Side-chain edits in a minibinder against cell division protein ZapA

The target is cell division protein ZapA from Gammaproteobacteria: MKEDYITITICDQDYKIKCDESELELLNKSAAFLDIKMSEIKKVSPTMTKDKIAVMAALNIISLYLNKEEELQEFQNVSSEIESLQNSLKLEGFDE

The starting minibinder is: SGPLLVAATRLAAAILAQNQGEDGRRVAREVNDALDEGERLGPSAIEEALEEAARLFERFLENS

Computed backbone of the complex, before any changes:
């Protein structure tokens, strides 16, 4: 597959992003992660422009990674936690 | 994970580039260049690439 642009939506705004087909899953997960962080910043600073919110979200993510791996592990679970909760509910699942 | 953080950082740079502004587009390119170099050099260089991306983003915020 040749590189193509895809459109993703973050905080109700569309963005065109270059993406290989092989990177699509990672892009979707990273977009969900970034959207969560950007939404948190928008609530605290509602007048901040979207480009600044995106930059602040990236700084938060990088700082968490570089400073404390334990804190980063907690945030990395957001997409997985959503999937796990859905699976648990649909499976009527109490393991053990 | 490293790949998720790099992807999120590239995505933030893309958002910055798509908003109007020559400074935004320049910073986005510099961030992507730093991440490309880190990925080229290998997993041990990713942390330094992310540090450089953070410095570039901080500089953008100071100037805007």
């Amino acid at each position: 597959m040749k590189e193509d642009y895809i459109t993703i939506t973050i905080c109700d705004q569309d963005y065109k992003i270059k993406c290989d087909e092989s990177e699509l899953e990672l892009l979707n997960k990273s977009a969900a992660f970034l959207d969560i962080k950007m939404s948190e910043i928008k609530k605290v600073s509602p007048t901040m422009t979207k480009d600044k919110i995106a930059v602040m979200a990236a700084l938060n993510i990088i700082s968490l990674y570089l400073n404390k791996e334990e804190e980063l592990q907690e945030f990395q679970n957001v997409s997985s936690e959503i999937e796990s909760l859905q699976n648990s509910l649909k499976l009527e699942g109490f393991d053990e | 994970s490293g790949p998720l953080l790099v992807a999120a950082t590239r995505l933030a740079a893309a958002i910055l580039a798509q908003n109007q502004g020559e400074d935004g587009r320049r910073v986005a390119r510099e961030v992507n260049d730093a991440l490309d170099e880190g990925e080229r050099l290998g997993p041990s260089a990713i942390e330094e690439a992310l540090e450089e991306a953070a410095r570039l983003f901080e500089r953008f915020l100071e100037n805007s």

Nothing here has been measured; every structure and every effect on binding is a computed prediction.

The first design carries Leu61Thr, and the prediction suggests poorer binding than for the starting sequence, which remains the incumbent. Leu61 sits near the end of the binder's third helix and rests against the target's Lys52, Val55 and Met56. Threonine is shorter, partly polar and less comfortable in a helix, so it probably covers this greasy patch badly. The variant cannot be placed reliably on the target, so that reading rests on the leucine's contacts alone.

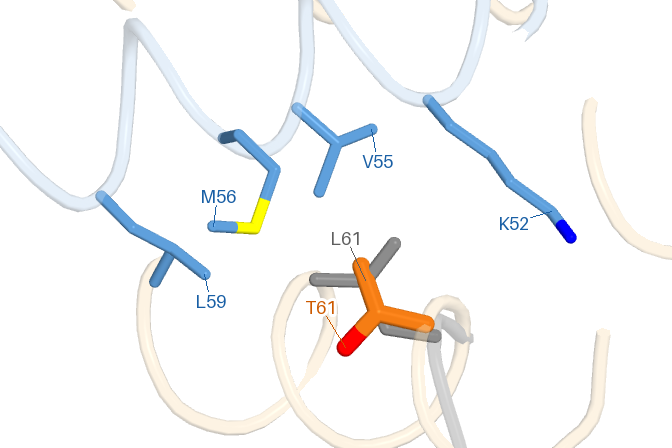
Leu61Thr laid onto the incumbent's pose, with the old side chain in gray, the new one in orange, and target Lys52, Val55, Met56 and Leu59 in blue. Each close-up shows one of several predicted models, with close polar atoms joined by dashes; the text counts only contacts that most of the models share.

The Glu58Ser variant is predicted to bind about as well as the incumbent, and the edit is not kept. Glu58, also on the third helix, lies against target Leu59, which serine only grazes. A glutamate can offer a leucine little beyond its short hydrocarbon stem, and that contact seems to be worth little.

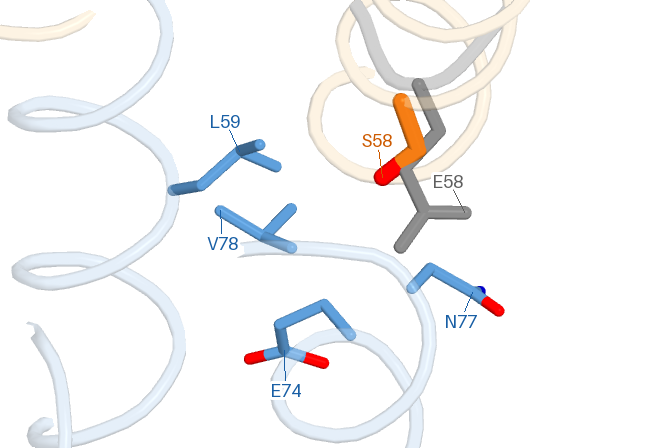
Glu58Ser, shown with target Leu59, Glu74, Asn77 and Val78.

Following Glu47Asp, the modelled complex is far less stable, so glutamate stays. Early in the third helix, Glu47 leans on target Leu66; with aspartate there is no dependable binding geometry to inspect. The charge is unchanged, which leaves shorter reach or aspartate's weaker taste for helices as possible causes. The modest original contact does not explain so large a drop.

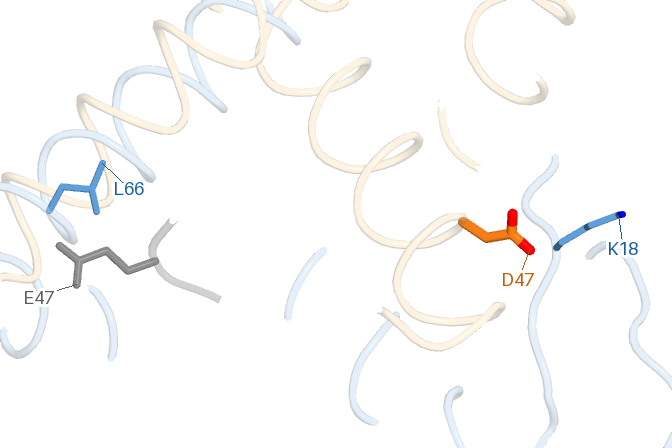
Glu47Asp superimposed on the incumbent's pose, with target Lys18 and Leu66.

For Leu11Phe, computed affinity shows no departure from the incumbent. Leu11, in the middle of the binder's first helix, fills a hydrophobic pocket between the target's strand residues Ile8, Ile10 and Ile17 and its helical Leu27, Ala31 and Leu34. Phenylalanine keeps most of these, trading Leu34 for Ser30, and the backbone of binder Leu4 gains a hydrogen bond to that serine. The pocket appears to accept a ring without rewarding it, and leucine is retained.

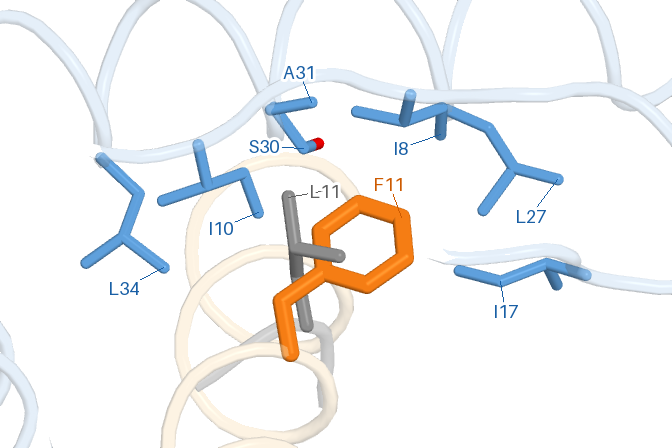
Leu11Phe among target Ile8, Ile10, Ile17, Leu27, Ser30, Ala31 and Leu34.

Carrying Gln18Glu, the binder is expected to attach with much the same firmness. Toward the end of the first helix, either side chain lies against Tyr15 on a target strand. The two have nearly the same shape, so the contact probably depends on that shape and is indifferent to the added charge. The incumbent keeps its glutamine.

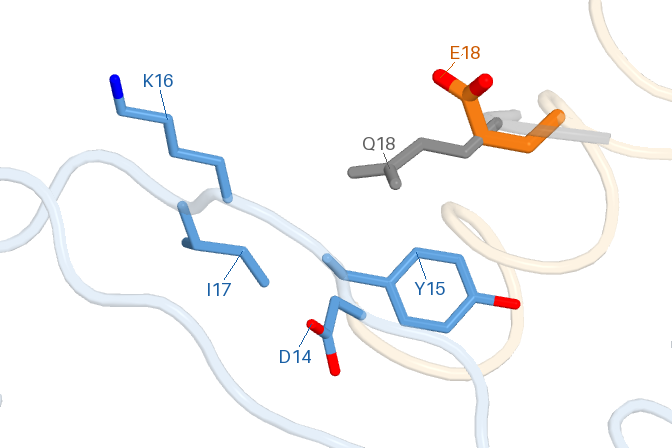
Gln18Glu beside target Asp14, Tyr15, Lys16 and Ile17.

With Leu50Glu and Ala53Met together, predicted binding weakens, and both edits are dropped. On the third helix, Leu50 nestles against target Ile62 and Tyr65, while Ala53 just brushes Ile62. Neither new side chain can be located with confidence. Putting a carboxylate on that nonpolar surface would plausibly be costly, but methionine might also crowd the interface, and this design cannot separate the two effects.

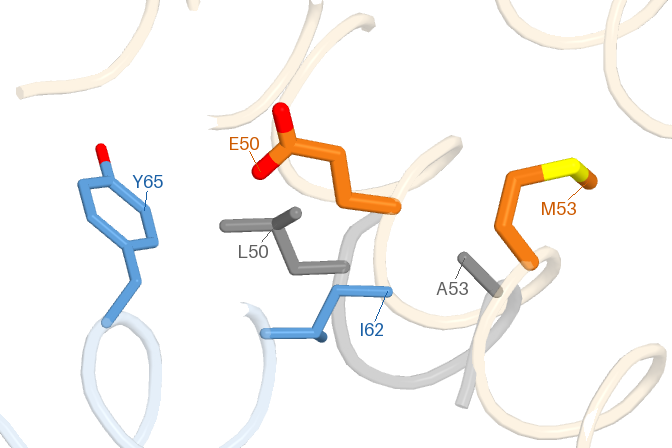
Leu50Glu and Ala53Met, with target Ile62 and Tyr65.

Evaluating Asn19Glu gives a prediction of much poorer binding, and asparagine stays. Asn19, at the end of the first helix, sits against target Asp51. The variant settles into no convincing pose, but the likely trouble is electrostatic: a neutral amide becomes a longer, negatively charged side chain right beside a target carboxylate. The same charge was tolerated one position earlier, where the partner is a tyrosine.

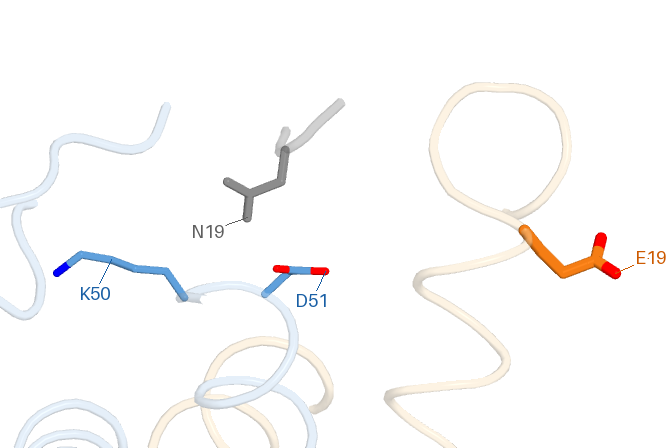
Asn19Glu overlaid on the incumbent's pose, with target Lys50 and Asp51.

The Phe60His variant is computed to bind about as well as the incumbent and is set aside. Phe60, late in the third helix, covers target Val55, whereas the smaller, more polar histidine only skims Val55 and Asp51. Elsewhere, binder Ile15 picks up target Ile10. Either the phenyl ring's packing contributes little or the small gains offset its loss.

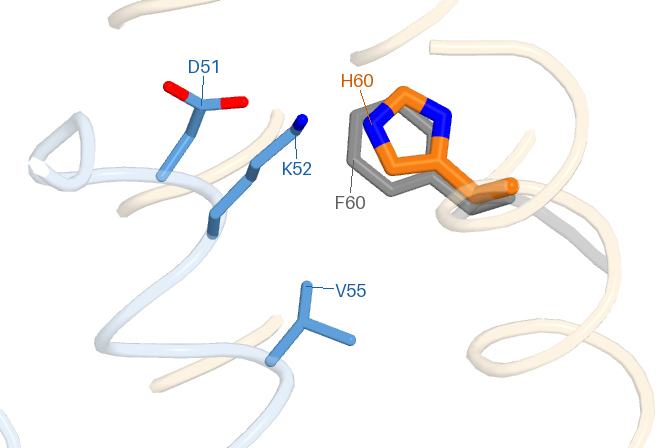
Phe60His near target Asp51, Lys52 and Val55.

Following Leu61Tyr, the complex is predicted to be about equally stable, so leucine remains. Tyrosine keeps target Lys52 and Val55, gives up Met56, and hydrogen bonds to Asp51 as well as to the backbone of Asp51 and Lys52. Binder Ile15 also reaches Asp51. Against that, binder Leu16 and Phe60 lose target Val55, and binder Phe57 loses target Ala58. It looks like an even trade of nonpolar packing for polar contacts. Set beside threonine, it suggests that this position needs a fairly large side chain.

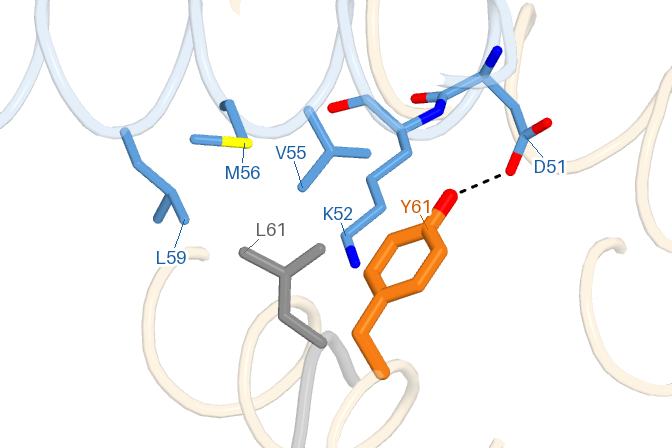
Leu61Tyr, with target Asp51, Lys52, Val55, Met56 and Leu59.

For Ala12Leu, predicted affinity falls steeply from that of the incumbent, and the edit is discarded. Ala12 points from the first helix directly at the target's Ala54. A contact between two methyl groups implies closely approaching helices, and leucine probably wedges them apart. No trustworthy pose emerges for the variant, so the crowding is an inference.

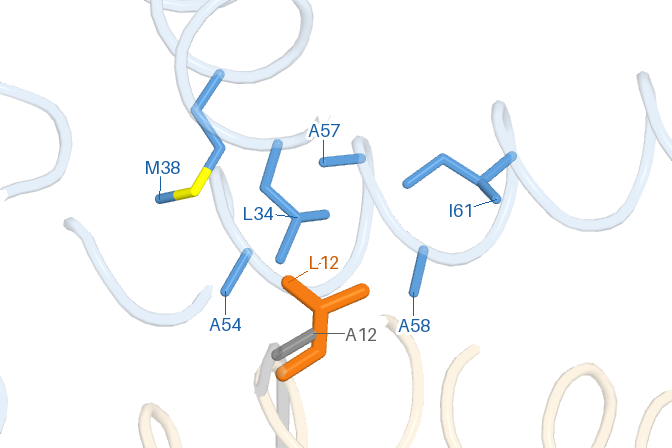
Ala12Leu among target Leu34, Met38, Ala54, Ala57, Ala58 and Ile61.

Carrying Phe60Tyr, the binder is predicted to attach more firmly, and this design becomes the incumbent. The ring still covers target Val55, and now also lies against Asp51 and hydrogen bonds to it. Binder Ala12 gains a contact with target Leu34. The likely advantage is that the hydroxyl supplies a partner for the carboxylate at no cost in packing, which neither histidine here nor tyrosine at position 61 managed.

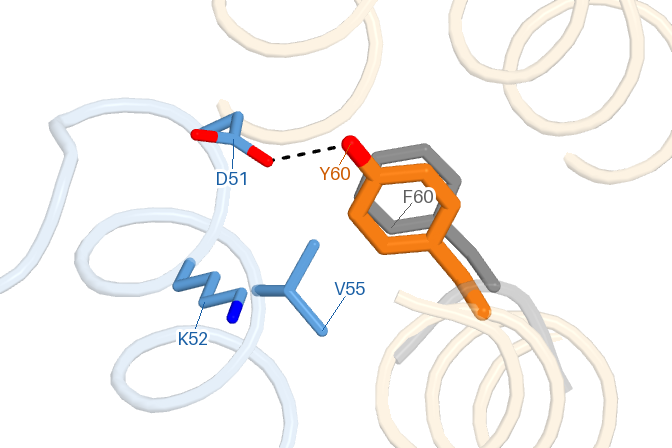
Phe60Tyr beside target Asp51, Lys52 and Val55.

With Gln20Gly and Glu47Pro added, modelled binding improves, and both pass into the new incumbent. Glycine, at the tip of the first helix, gives up the glutamine's hydrogen bond to target Asp51 and hardly reaches it. Neighbouring Asn19 now settles against target Lys50 and Asp51, while binder Ala12 loses target Ala54. In the previous incumbent, Glu47 lay against target Tyr65 and Glu69, close to the latter's like charge; proline makes only light contact with Tyr65 and Leu66.

Relief of that repulsion could help, and would fit the poor showing of aspartate, which is short but still charged. Glycine might equally let the helix end adjust. Neither edit is tested alone, so neither can take the credit.

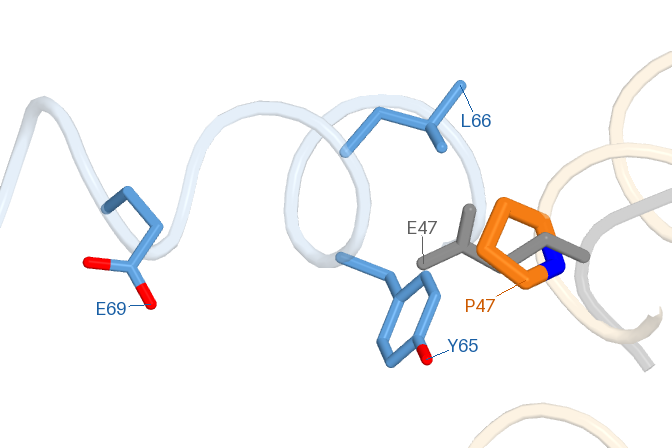
Glu47Pro, with target Tyr65, Leu66 and Glu69.

Modelling Glu58Ser on this new background suggests unchanged binding. As before, glutamate rests on target Leu59 and serine scarcely reaches it. Getting the same answer in two settings strengthens the view that this contact is peripheral. Glu58 stays.

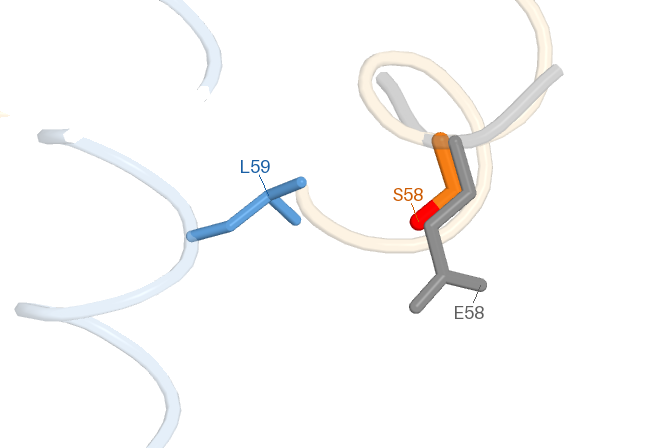
Glu58Ser next to target Leu59.

The Ala14Leu variant is predicted to bind the target better and takes over as the incumbent. Ala14, on the first helix, has no persistent contact with the target, but leucine reaches the strand residues Tyr15 and Ile17. Binder Leu11 loses its own contact with Ile17, apparently an affordable price for covering more nonpolar surface. The same substitution fared very differently at position 12, probably because that alanine already met the target, whereas this one has room in front of it.

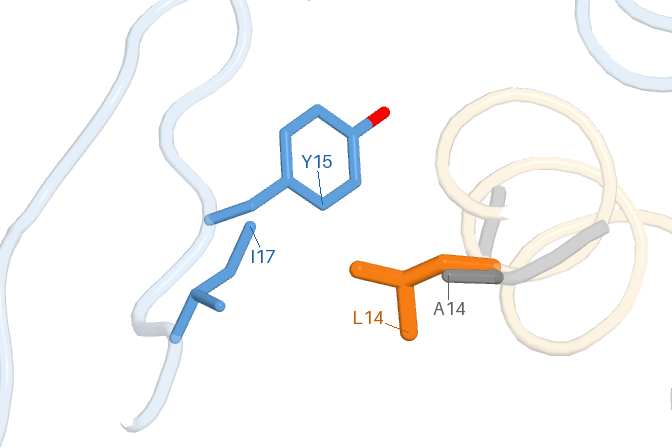
Ala14Leu alongside target Tyr15 and Ile17.

Following Ala7Ser and Glu51Arg, the computed complex is about as stable as before, and neither edit is kept. On the first helix, serine preserves the alanine's contact with target Leu26 and adds a hydrogen bond to Ser30. On the third, arginine lies on target Leu66 just as glutamate did. The hydrogen bond may merely replace one to water, and Leu66 may need only a side chain's hydrocarbon stem, although opposing effects could also be cancelling.

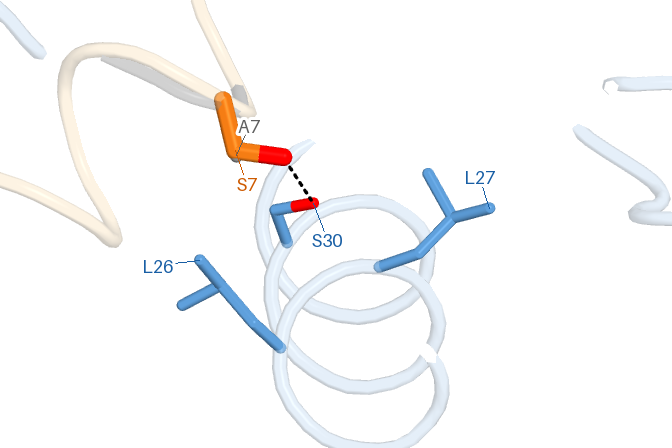
Ala7Ser, with target Leu26, Leu27 and Ser30.

For Leu5Val with Tyr60Trp, predicted affinity is level with the incumbent, which stands. Near the start of the first helix, valine keeps the leucine's contacts with target Ile61 and Tyr65 and adds Ile62. Tryptophan loses the hydrogen bond to target Asp51 but spreads over Asp51, Lys52 and Val55. Binder Leu4 and Ala12 gain target Phe33 and Ala54 respectively, while binder Leu16 loses Asp51. Broader packing may make up for the missing bond, but the share of each edit is unresolved.

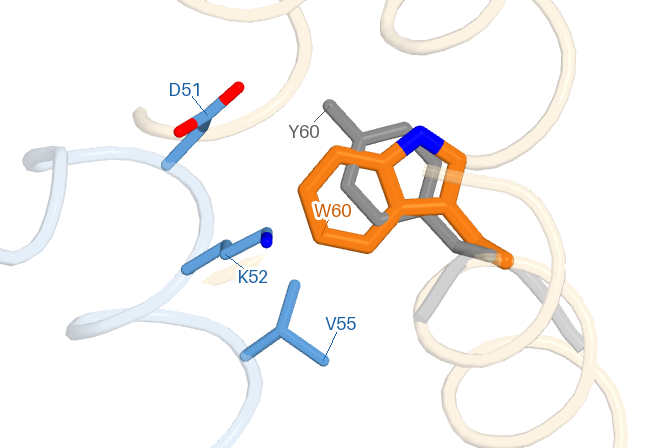
Tyr60Trp near target Asp51, Lys52 and Val55.

The best design overall carries Ala14Leu, Gln20Gly, Glu47Pro and Phe60Tyr. It is predicted to bind far better than the start, with a confidently modelled interface. Its sequence is: SGPLLVAATRLAALILAQNGGEDGRRVAREVNDALDEGERLGPSAIPEALEEAARLFERYLENS

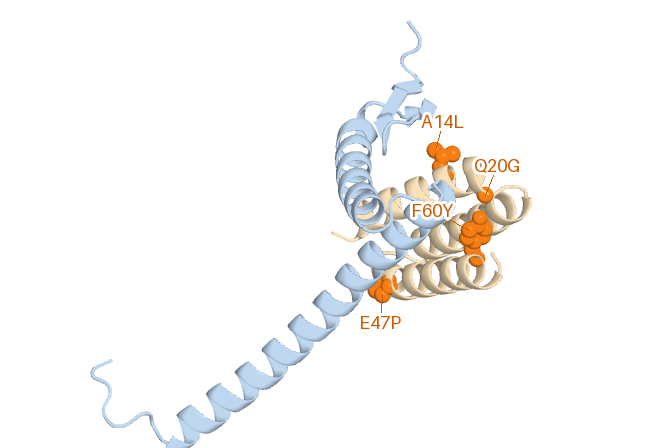
The whole final complex, with the target in pale blue, the binder in pale orange, and side chains that differ from the start as orange spheres.

The predictions favor a binder that presents two largely hydrophobic helices to ZapA. On the first, Leu4 and Leu5 lie on the target's helices, position 11 fills a pocket with leucine or phenylalanine, and Leu14 and Ile15 cover the strand surface around target Tyr15. On the third, Leu50, Phe57 and Leu61 follow the target helix from Lys52 to Tyr65, and position 61 does better with leucine or tyrosine than with threonine. Near target Asp51, the preference is for a neutral residue at 19 and an aromatic at 60, where tyrosine can both pack and donate a hydrogen bond. Glycine at 20 and proline at 47 are favored as a pair, while positions 18 and 58 tolerate the edits tried.

The predictions argue against bulk at position 12, a negative charge at 19, aspartate at 47, and the combination of glutamate at 50 with methionine at 53. They also give little reason to pursue extra hydrogen bonds at the expense of existing packing.